# Designing an antibody Fv against UPF0250 protein DKW60_18310

The target is UPF0250 protein DKW60_18310, from Pseudomonadota.

Target sequence: MSEEQESLIDFPCDFMIKAMGKTDSDFHQNVVEIGHRHDPKFDVTRIVARESKNGTYTSLSVTVYAESKPHLDKIYQDLFDNEHVLWAL

Starting heavy and light variable domains: VH: QVQLQQSGPELVRPGVSVKISCKGSGYDLEESAIHWVKQSHAESLEWIGVIDLEDGKTNYNQKFKDKATMTVDISSSTAYLELARLTSEDSAIYYCARQDVHEKYLDYWGQGTLVTVSS VL: DIVMTQTPKFLLVSAGDKVTITCKASQSIRAFLTWYQQKPGQSPKLLIYYAKRRYTGVPDRFTGSGYGTDFTFTISTVQAEDLAVYFCQQGYSDVSTFGGGTKVEIK

Folding the sequences together gives this model.
Amino acid sequence: MSEEQESLIDFPCDFMIKAMGKTDSDFHQNVVEIGHRHDPKFDVTRIVARESKNGTYTSLSVTVYAESKPHLDKIYQDLFDNEHVLWAL
Amino acid sequence: QVQLQQSGPELVRPGVSVKISCKGSGYDLEESAIHWVKQSHAESLEWIGVIDLEDGKTNYNQKFKDKATMTVDISSSTAYLELARLTSEDSAIYYCARQDVHEKYLDYWGQGTLVTVSS
Amino acid sequence: DIVMTQTPKFLLVSAGDKVTITCKASQSIRAFLTWYQQKPGQSPKLLIYYAKRRYTGVPDRFTGSGYGTDFTFTISTVQAEDLAVYFCQQGYSDVSTFGGGTKVEIK
């Protein structure tokens, strides 16, 4: 039924989320805003950006301080709801 | 334009092997992967696996691990699927499909290769 | 493997009708759910990815929604050219899986 047993994450923790978006968009700005919304310690040092070879895509490795699975799930929901986030893993 | 051209139909007897080709054009090999999909009938798609076109790294559906071998010839932009020791259960249309590694979908599909294993 | 249960298996509808197709995953796949259309004699064609995003050139009548385990694909006003088999695919796990397909026919 529920797949919560598959989670072996020991909360609270720093958790890295990989998100993908178009380089020429508000993607980076929007992810920063989501990070600040959910993590009071969040700052620019928690994001590592990497562009695709041709520069079309930017991946963001975003480290957030996740207090619980529901907290982490809410962050993923906000990323899903954002039009500039192509996907988050 | 991105195109995937597959080799033609195969009519073979049980026990032989077949090697299907998928020649790509119009996209960056370094940022692409090729997926292979089996269609046994109109309402049955099965994922066989994926091969990265830059380094040849593969990931297989365990169901097909002993049946299928995926390879790539980077110089010709051609991916291959070899099916071993064919039986009638292997009769199907086999598709190759392209993934840009930055996306999570299959945006371009080959025309399919019909493999018929006669009894 | 993540089992994708797709319903219904078959729909016979009139032009202009709303079509609704559902895929249910045996465990959460977040939003890594893709919808394909396969017209007779053709290869599958990408319509919707990441549960809700229309691929380039896909008409507005095709929509997708869902997150987690329950996903819905809708054709708001079906047209004659929409006669096809529709498939969902999860791309969350290392081993991707497809739903069983839905054949849509137009009377």

The site includes a target loop (Ser52 to Asn54), strand residues Met20, Tyr57 and Leu86 to Leu89, and a helix bearing Tyr76 and Phe80.

All structures and binding outcomes here are computed, not measured. Binder residues are marked heavy or light and numbered sequentially along each chain. Each trial modifies the best design so far, called the reference.

## Trial 1: Tryptophan in place of heavy His102

Q: Heavy His102 touches target Met20, Ser52 and Tyr57, and its backbone hydrogen-bonds to target Trp87. How should this variant rank against the reference?

A: Level in predicted binding, so the reference stays. Tryptophan keeps the backbone bond and reaches target Arg50, Glu51, Thr58 and Ser59 but leaves Met20, possibly an even trade.

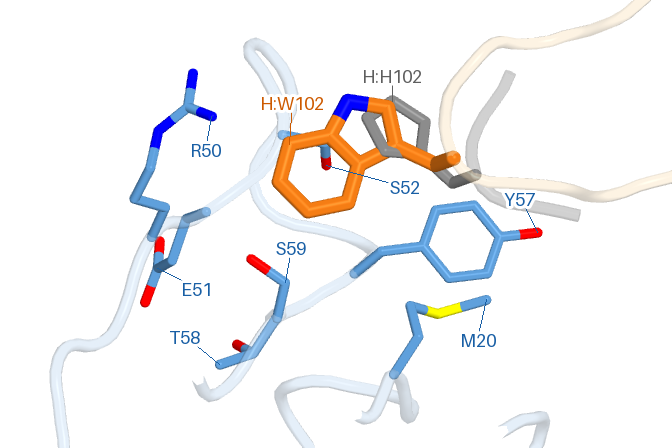
Tryptophan (orange) in place of heavy His102 (gray), with target residues including Met20, Arg50 and Tyr57 (blue). Each close-up shows one of several predicted models, with close polar atoms joined by dashes; the text follows the consensus of the predictions, so the two can differ.

## Trial 2: Aspartate in place of heavy His102

Q: This removes the ring lying against target Met20, Ser52 and Tyr57. Does it help, hurt or make no difference?

A: It hurts predicted binding. Aspartate forms salt bridges with target Lys18 and Arg50, but the binder shifts and loses bonds to target Lys53 and Tyr57. The new charge pairing apparently cannot repay those losses.

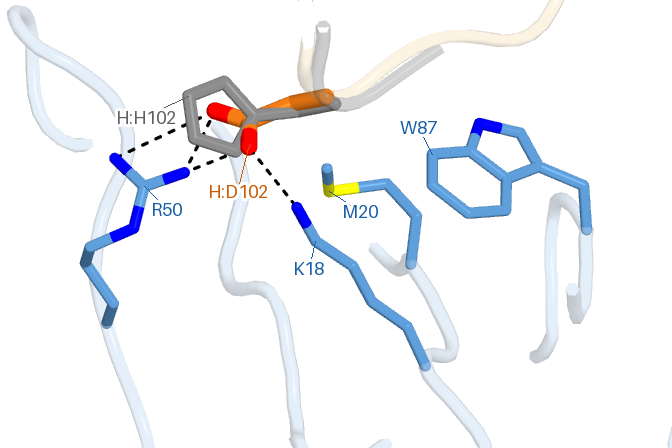
Aspartate in place of heavy His102 near target Lys18 and Arg50, with the old binder laid onto the new pose.

## Trial 3: Tyrosine in place of heavy His102, valine in place of light Ala31

Q: The histidine meets target Met20, Ser52 and Tyr57, and the alanine meets target Phe80. True or false: this pair strengthens binding.

A: False; predicted binding weakens. Tyrosine bonds to the target Lys53 backbone but leaves Met20. Valine still touches target Phe80, while light Tyr50 and Ala51 lose it, suggesting crowding, though neither substitution is tested alone.

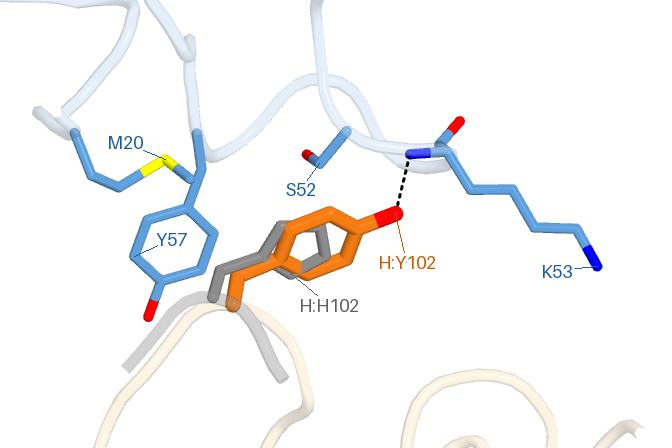
Tyrosine in place of heavy His102, with target Met20, Ser52, Lys53 and Tyr57.

## Trial 4: Tyrosine in place of heavy His102, leucine in place of light Arg30

Q: The histidine has the same contacts as before, and the arginine touches and hydrogen-bonds to target Tyr76. Does this pair damage binding?

A: It doesn't; predicted binding improves, and this becomes the reference. Tyrosine preserves the histidine's contacts, while leucine and light Tyr92 both meet target Leu89. Nonpolar packing there may explain the gain, and comparison with trial 3 points to the light-chain substitutions as the difference.

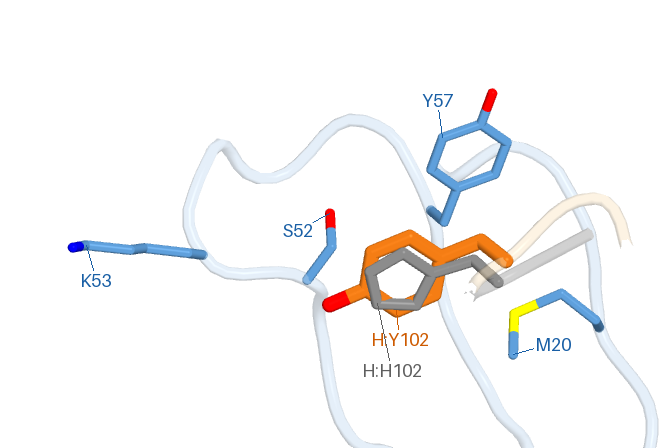
Tyrosine in place of heavy His102, beside target Met20, Ser52, Lys53 and Tyr57.

## Trial 5: Tyrosine in place of light Arg53

Q: The arginine hydrogen-bonds to the target Val85 backbone. Does replacing it weaken or strengthen the association?

A: It greatly weakens the predicted association. The binder cannot be placed reliably, so no contacts explain why tyrosine fares badly in this design.

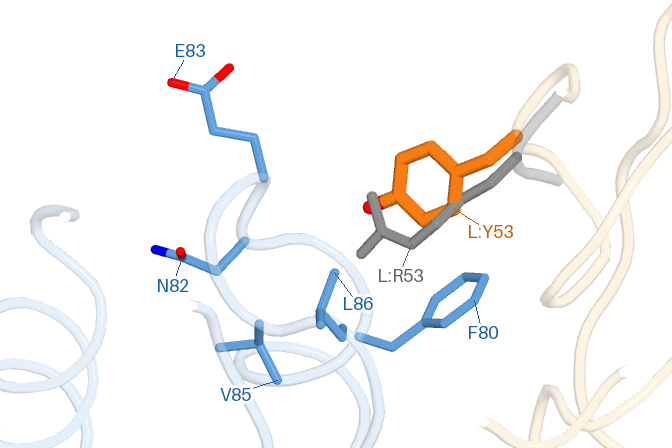
Tyrosine in place of light Arg53, with target Glu83, Val85 and Leu86.

## Trial 6: Methionine, serine and leucine in place of light Ser28, Leu30 and Phe32

Q: Light Ser28 has no stable contact, light Leu30 touches target Leu89, and light Phe32 covers target Trp87 to Leu89. Will the variant engage more strongly?

A: No, less strongly, as modelled. Methionine reaches target Glu3, but serine only grazes target Ala88, which the new leucine misses. Reduced nonpolar coverage is a plausible cause.

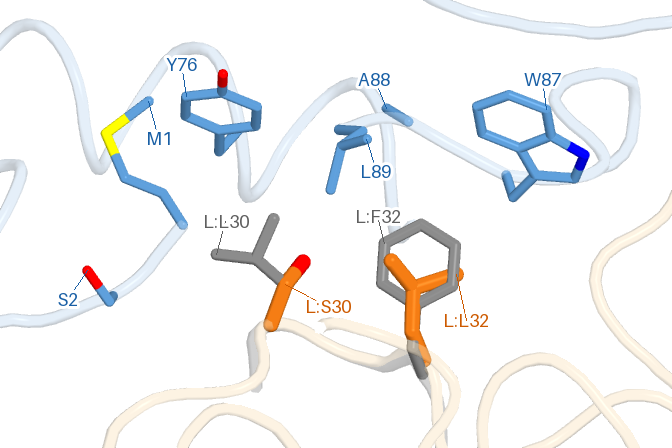
Serine and leucine in place of light Leu30 and Phe32, with target Trp87, Ala88 and Leu89.

## Trial 7: Valine in place of light Leu30

Q: The leucine rests against target Leu89. How should the valine variant rank?

A: Below the reference in predicted binding. Valine merely brushes target Met1 and Ala88, and light Phe32 loses target Ala88, although the heavy chain gains contacts. The shorter side chain probably cannot reach target Leu89.

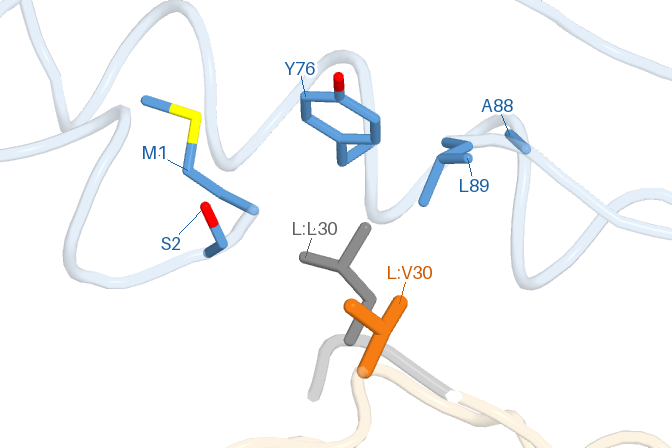
Valine in place of light Leu30, with target Met1, Ala88 and Leu89.

## Trial 8: Leucine and tyrosine in place of heavy Ala33 and Asp52, isoleucine in place of light Leu30

Q: Only light Leu30 has a consistent partner, target Leu89. Is this set helpful, harmful or neutral?

A: Very harmful to predicted binding. No dependable bound arrangement emerges, so added heavy-chain bulk and altered light-chain branching cannot be separated as causes.

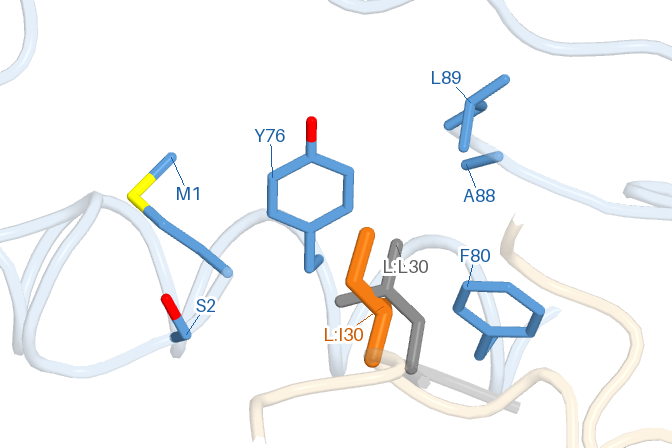
Isoleucine in place of light Leu30, with target Tyr76, Ala88 and Leu89.

## Trial 9: Proline in place of light Leu30, serines in place of light Phe32 and Arg53

Q: Together, the old residues cover target Trp87 to Leu89 and bond to the Val85 backbone. True or false: these substitutions strengthen binding.

A: False; predicted binding gets much weaker. The binder's placement is uncertain, but shrinking several contacting side chains may remove too much of the light chain's grip.

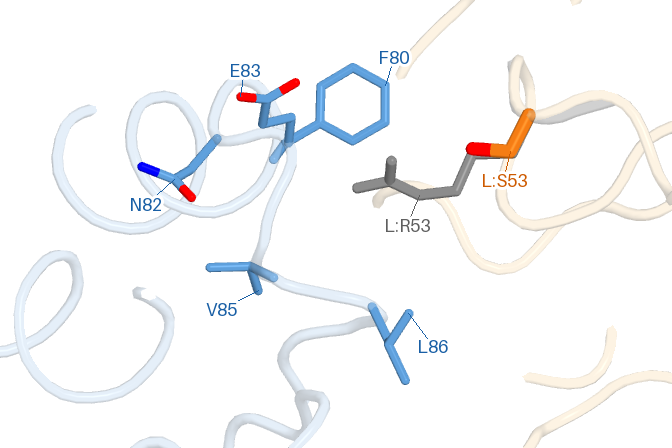
Serine in place of light Arg53, laid onto the earlier design's pose, near target Glu83 and Val85.

## Trial 10: Aspartate in place of heavy Glu54

Q: This glutamate makes no lasting target contact in the reference. Does shortening it damage binding?

A: It doesn't; predicted binding is stable, and the reference stays. Aspartate likewise finds no partner and keeps the charge, which probably explains the tolerance.

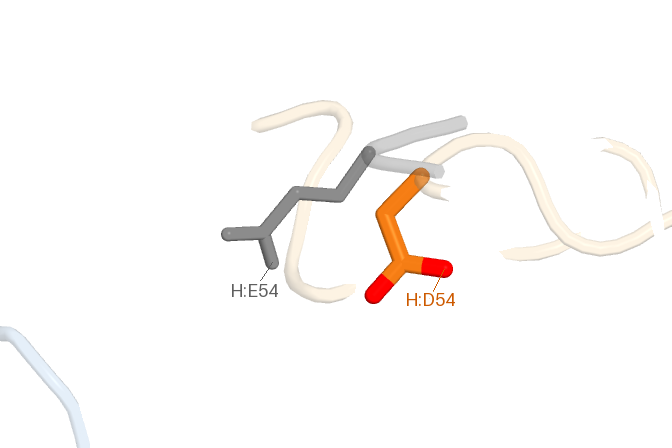
Aspartate in place of heavy Glu54, with no target residue close enough to draw.

## Trial 11: Leucine in place of heavy Glu103, tyrosine and phenylalanine in place of light Arg53 and Tyr92

Q: The glutamate touches and hydrogen-bonds to target Tyr57, the arginine bonds to the target Val85 backbone, and light Tyr92 meets target Leu89. Does this set weaken or strengthen the association?

A: It strengthens the predicted association and becomes the reference. Leucine lies against target Tyr57 and Leu86, and phenylalanine against target Ser2 and Leu89. Light Tyr53 touches target Leu86 and bonds to the Glu83 and Val85 backbones, while heavy Tyr102 gains a bond to the target Lys53 backbone.

Light Tyr53 alone fares badly in trial 5, so its effect depends on its companions. A less polar setting around target Leu86 may suit it, but no single substitution can take the credit.

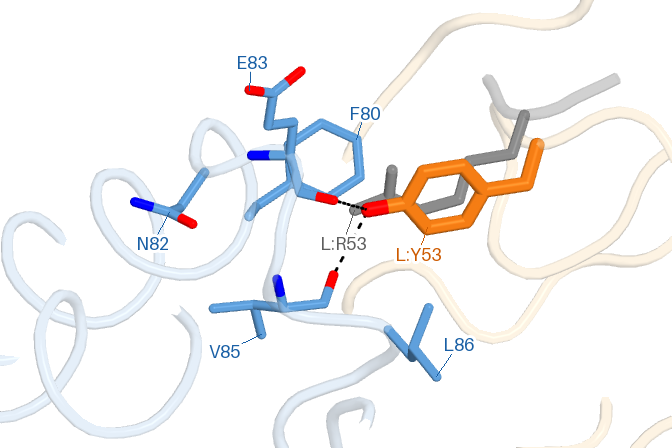
Tyrosine in place of light Arg53, beside target Glu83, Val85 and Leu86.

## Trial 12: Lysine in place of heavy Tyr102, tyrosine and glycine in place of light Phe32 and Lys52

Q: Heavy Tyr102 contacts target Met20, Ser52, Lys53, Tyr57 and Trp87. Light Phe32 covers target Trp87 to Leu89, and light Lys52 holds target Phe80. Will the variant engage more strongly?

A: No, far less strongly in the prediction, which gives no trustworthy complex. Disturbing loop, strand and helix contacts together may be responsible.

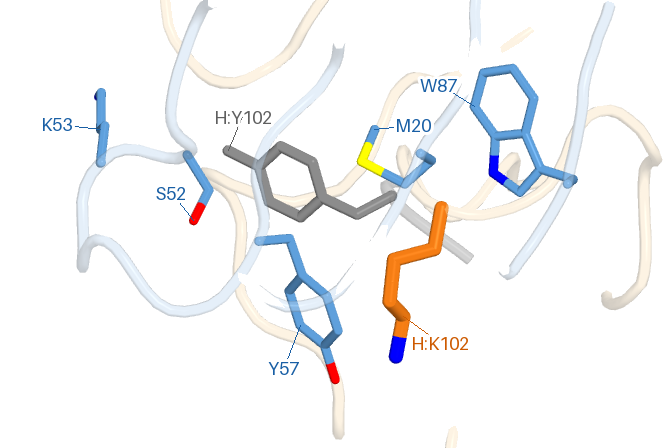
Lysine in place of heavy Tyr102, with target Met20, Tyr57 and Trp87.

## Trial 13: Asparagine in place of heavy Asp100

Q: The aspartate has no regular target partner. How should this variant rank?

A: Above the reference in predicted binding, so it is carried forward. Asparagine only skims target Tyr57, but heavy Glu31 gains hydrogen bonds to target Asn54 and its backbone. Removing a charge may help indirectly by settling the heavy-chain loops.

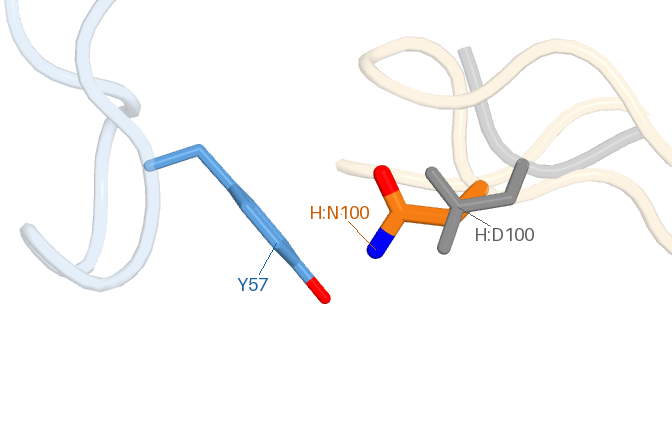
Asparagine in place of heavy Asp100, with target Tyr57.

## Trial 14: Aspartate in place of heavy Ser32, glutamine in place of light Gly91

Q: Neither old residue consistently touches the target. Is this pair helpful, harmful or neutral?

A: Neutral for predicted binding, so the reference stays. Neither replacement engages the target, which probably explains why little changes.

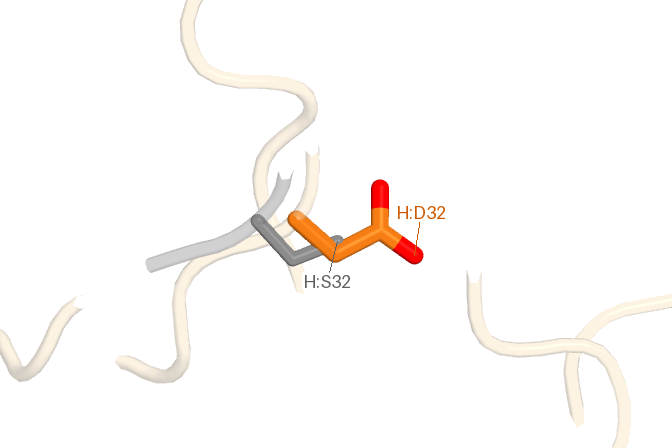
Aspartate in place of heavy Ser32, with no target residue near enough to show.

## Trial 15: Serine in place of light Tyr50

Q: The tyrosine sits against target Phe80, Leu86 and Trp87 and bonds to the Ala88 backbone. True or false: serine strengthens binding.

A: False; predicted binding gets much weaker. Serine offers only a bond to the target Leu86 backbone, and light Tyr53 loses that residue too. The large ring seems necessary to span helix and strand.

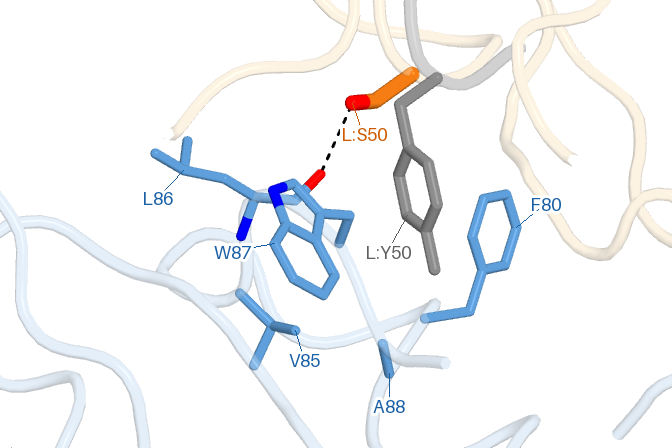
Serine in place of light Tyr50, with target Phe80, Leu86, Trp87 and Ala88.

## Trial 16: Aspartate and tyrosine in place of heavy Glu31 and Leu103

Q: The glutamate hydrogen-bonds to target Asn54, and the leucine touches target Tyr57. Does this pair damage binding?

A: It does; predicted binding suffers severely. Tyrosine bonds to target Tyr57 and reaches Leu86, but aspartate loses contact. Target Lys53 also loses its backbone bond to heavy Tyr102 and a salt bridge that heavy Glu54 makes in this reference. Either the shorter acid or the larger ring could loosen the hold on this loop.

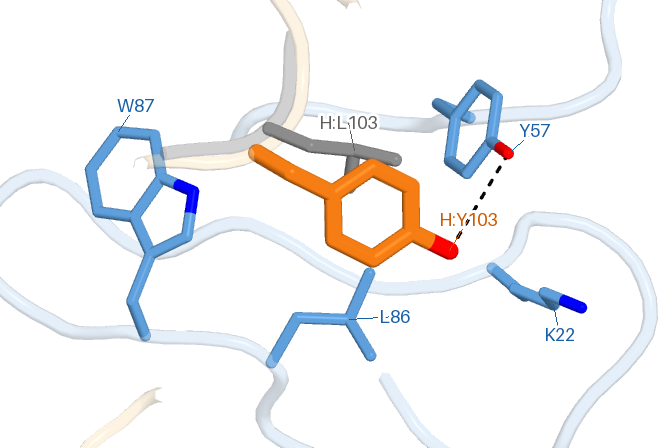
Tyrosine in place of heavy Leu103, with target Tyr57, Leu86 and Trp87.

## What this target wants

The best design comes from trial 13 and is predicted to bind far better than the start, with a confidently modelled interface. It carries heavy Asn100, Tyr102 and Leu103, and light Leu30, Tyr53 and Phe92.

Final sequence: VH: QVQLQQSGPELVRPGVSVKISCKGSGYDLEESAIHWVKQSHAESLEWIGVIDLEDGKTNYNQKFKDKATMTVDISSSTAYLELARLTSEDSAIYYCARQNVYLKYLDYWGQGTLVTVSS VL: DIVMTQTPKFLLVSAGDKVTITCKASQSILAFLTWYQQKPGQSPKLLIYYAKYRYTGVPDRFTGSGYGTDFTFTISTVQAEDLAVYFCQQGFSDVSTFGGGTKVEIK

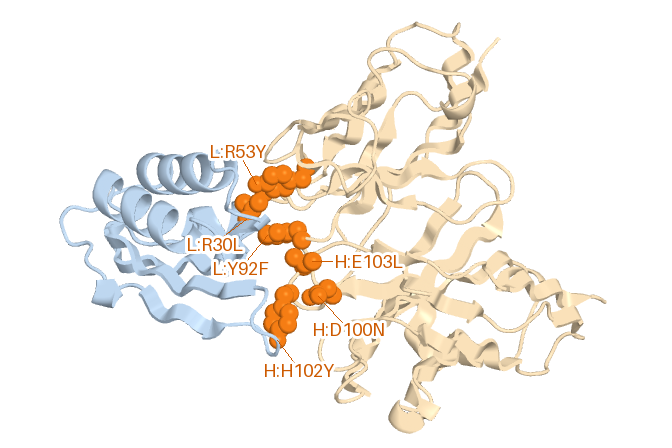
The final complex, with the target pale blue, the binder pale orange and side chains that differ from the start as orange spheres.

The predictions favor aromatic and nonpolar coverage of target Phe80 and Leu86 to Leu89. Single substitutions support the ring of light Tyr50 and the reach of light Leu30. Light Phe32, Tyr53 and Phe92 add to this surface, although light Tyr53 is favored only alongside heavy Leu103 and light Phe92.

Across the site, they favor an uncharged ring at heavy position 102 against target Tyr57 and a neutral amide at heavy position 100. Heavy Glu30, Glu31 and Glu54 supply long acidic side chains for target Lys53 and Asn54.

They discourage shrinking light Tyr50 or Leu30 and placing aspartate at heavy position 102. Lysine there, valine at light position 31 and replacements for light Phe32 are also suspect, though tested only in combinations.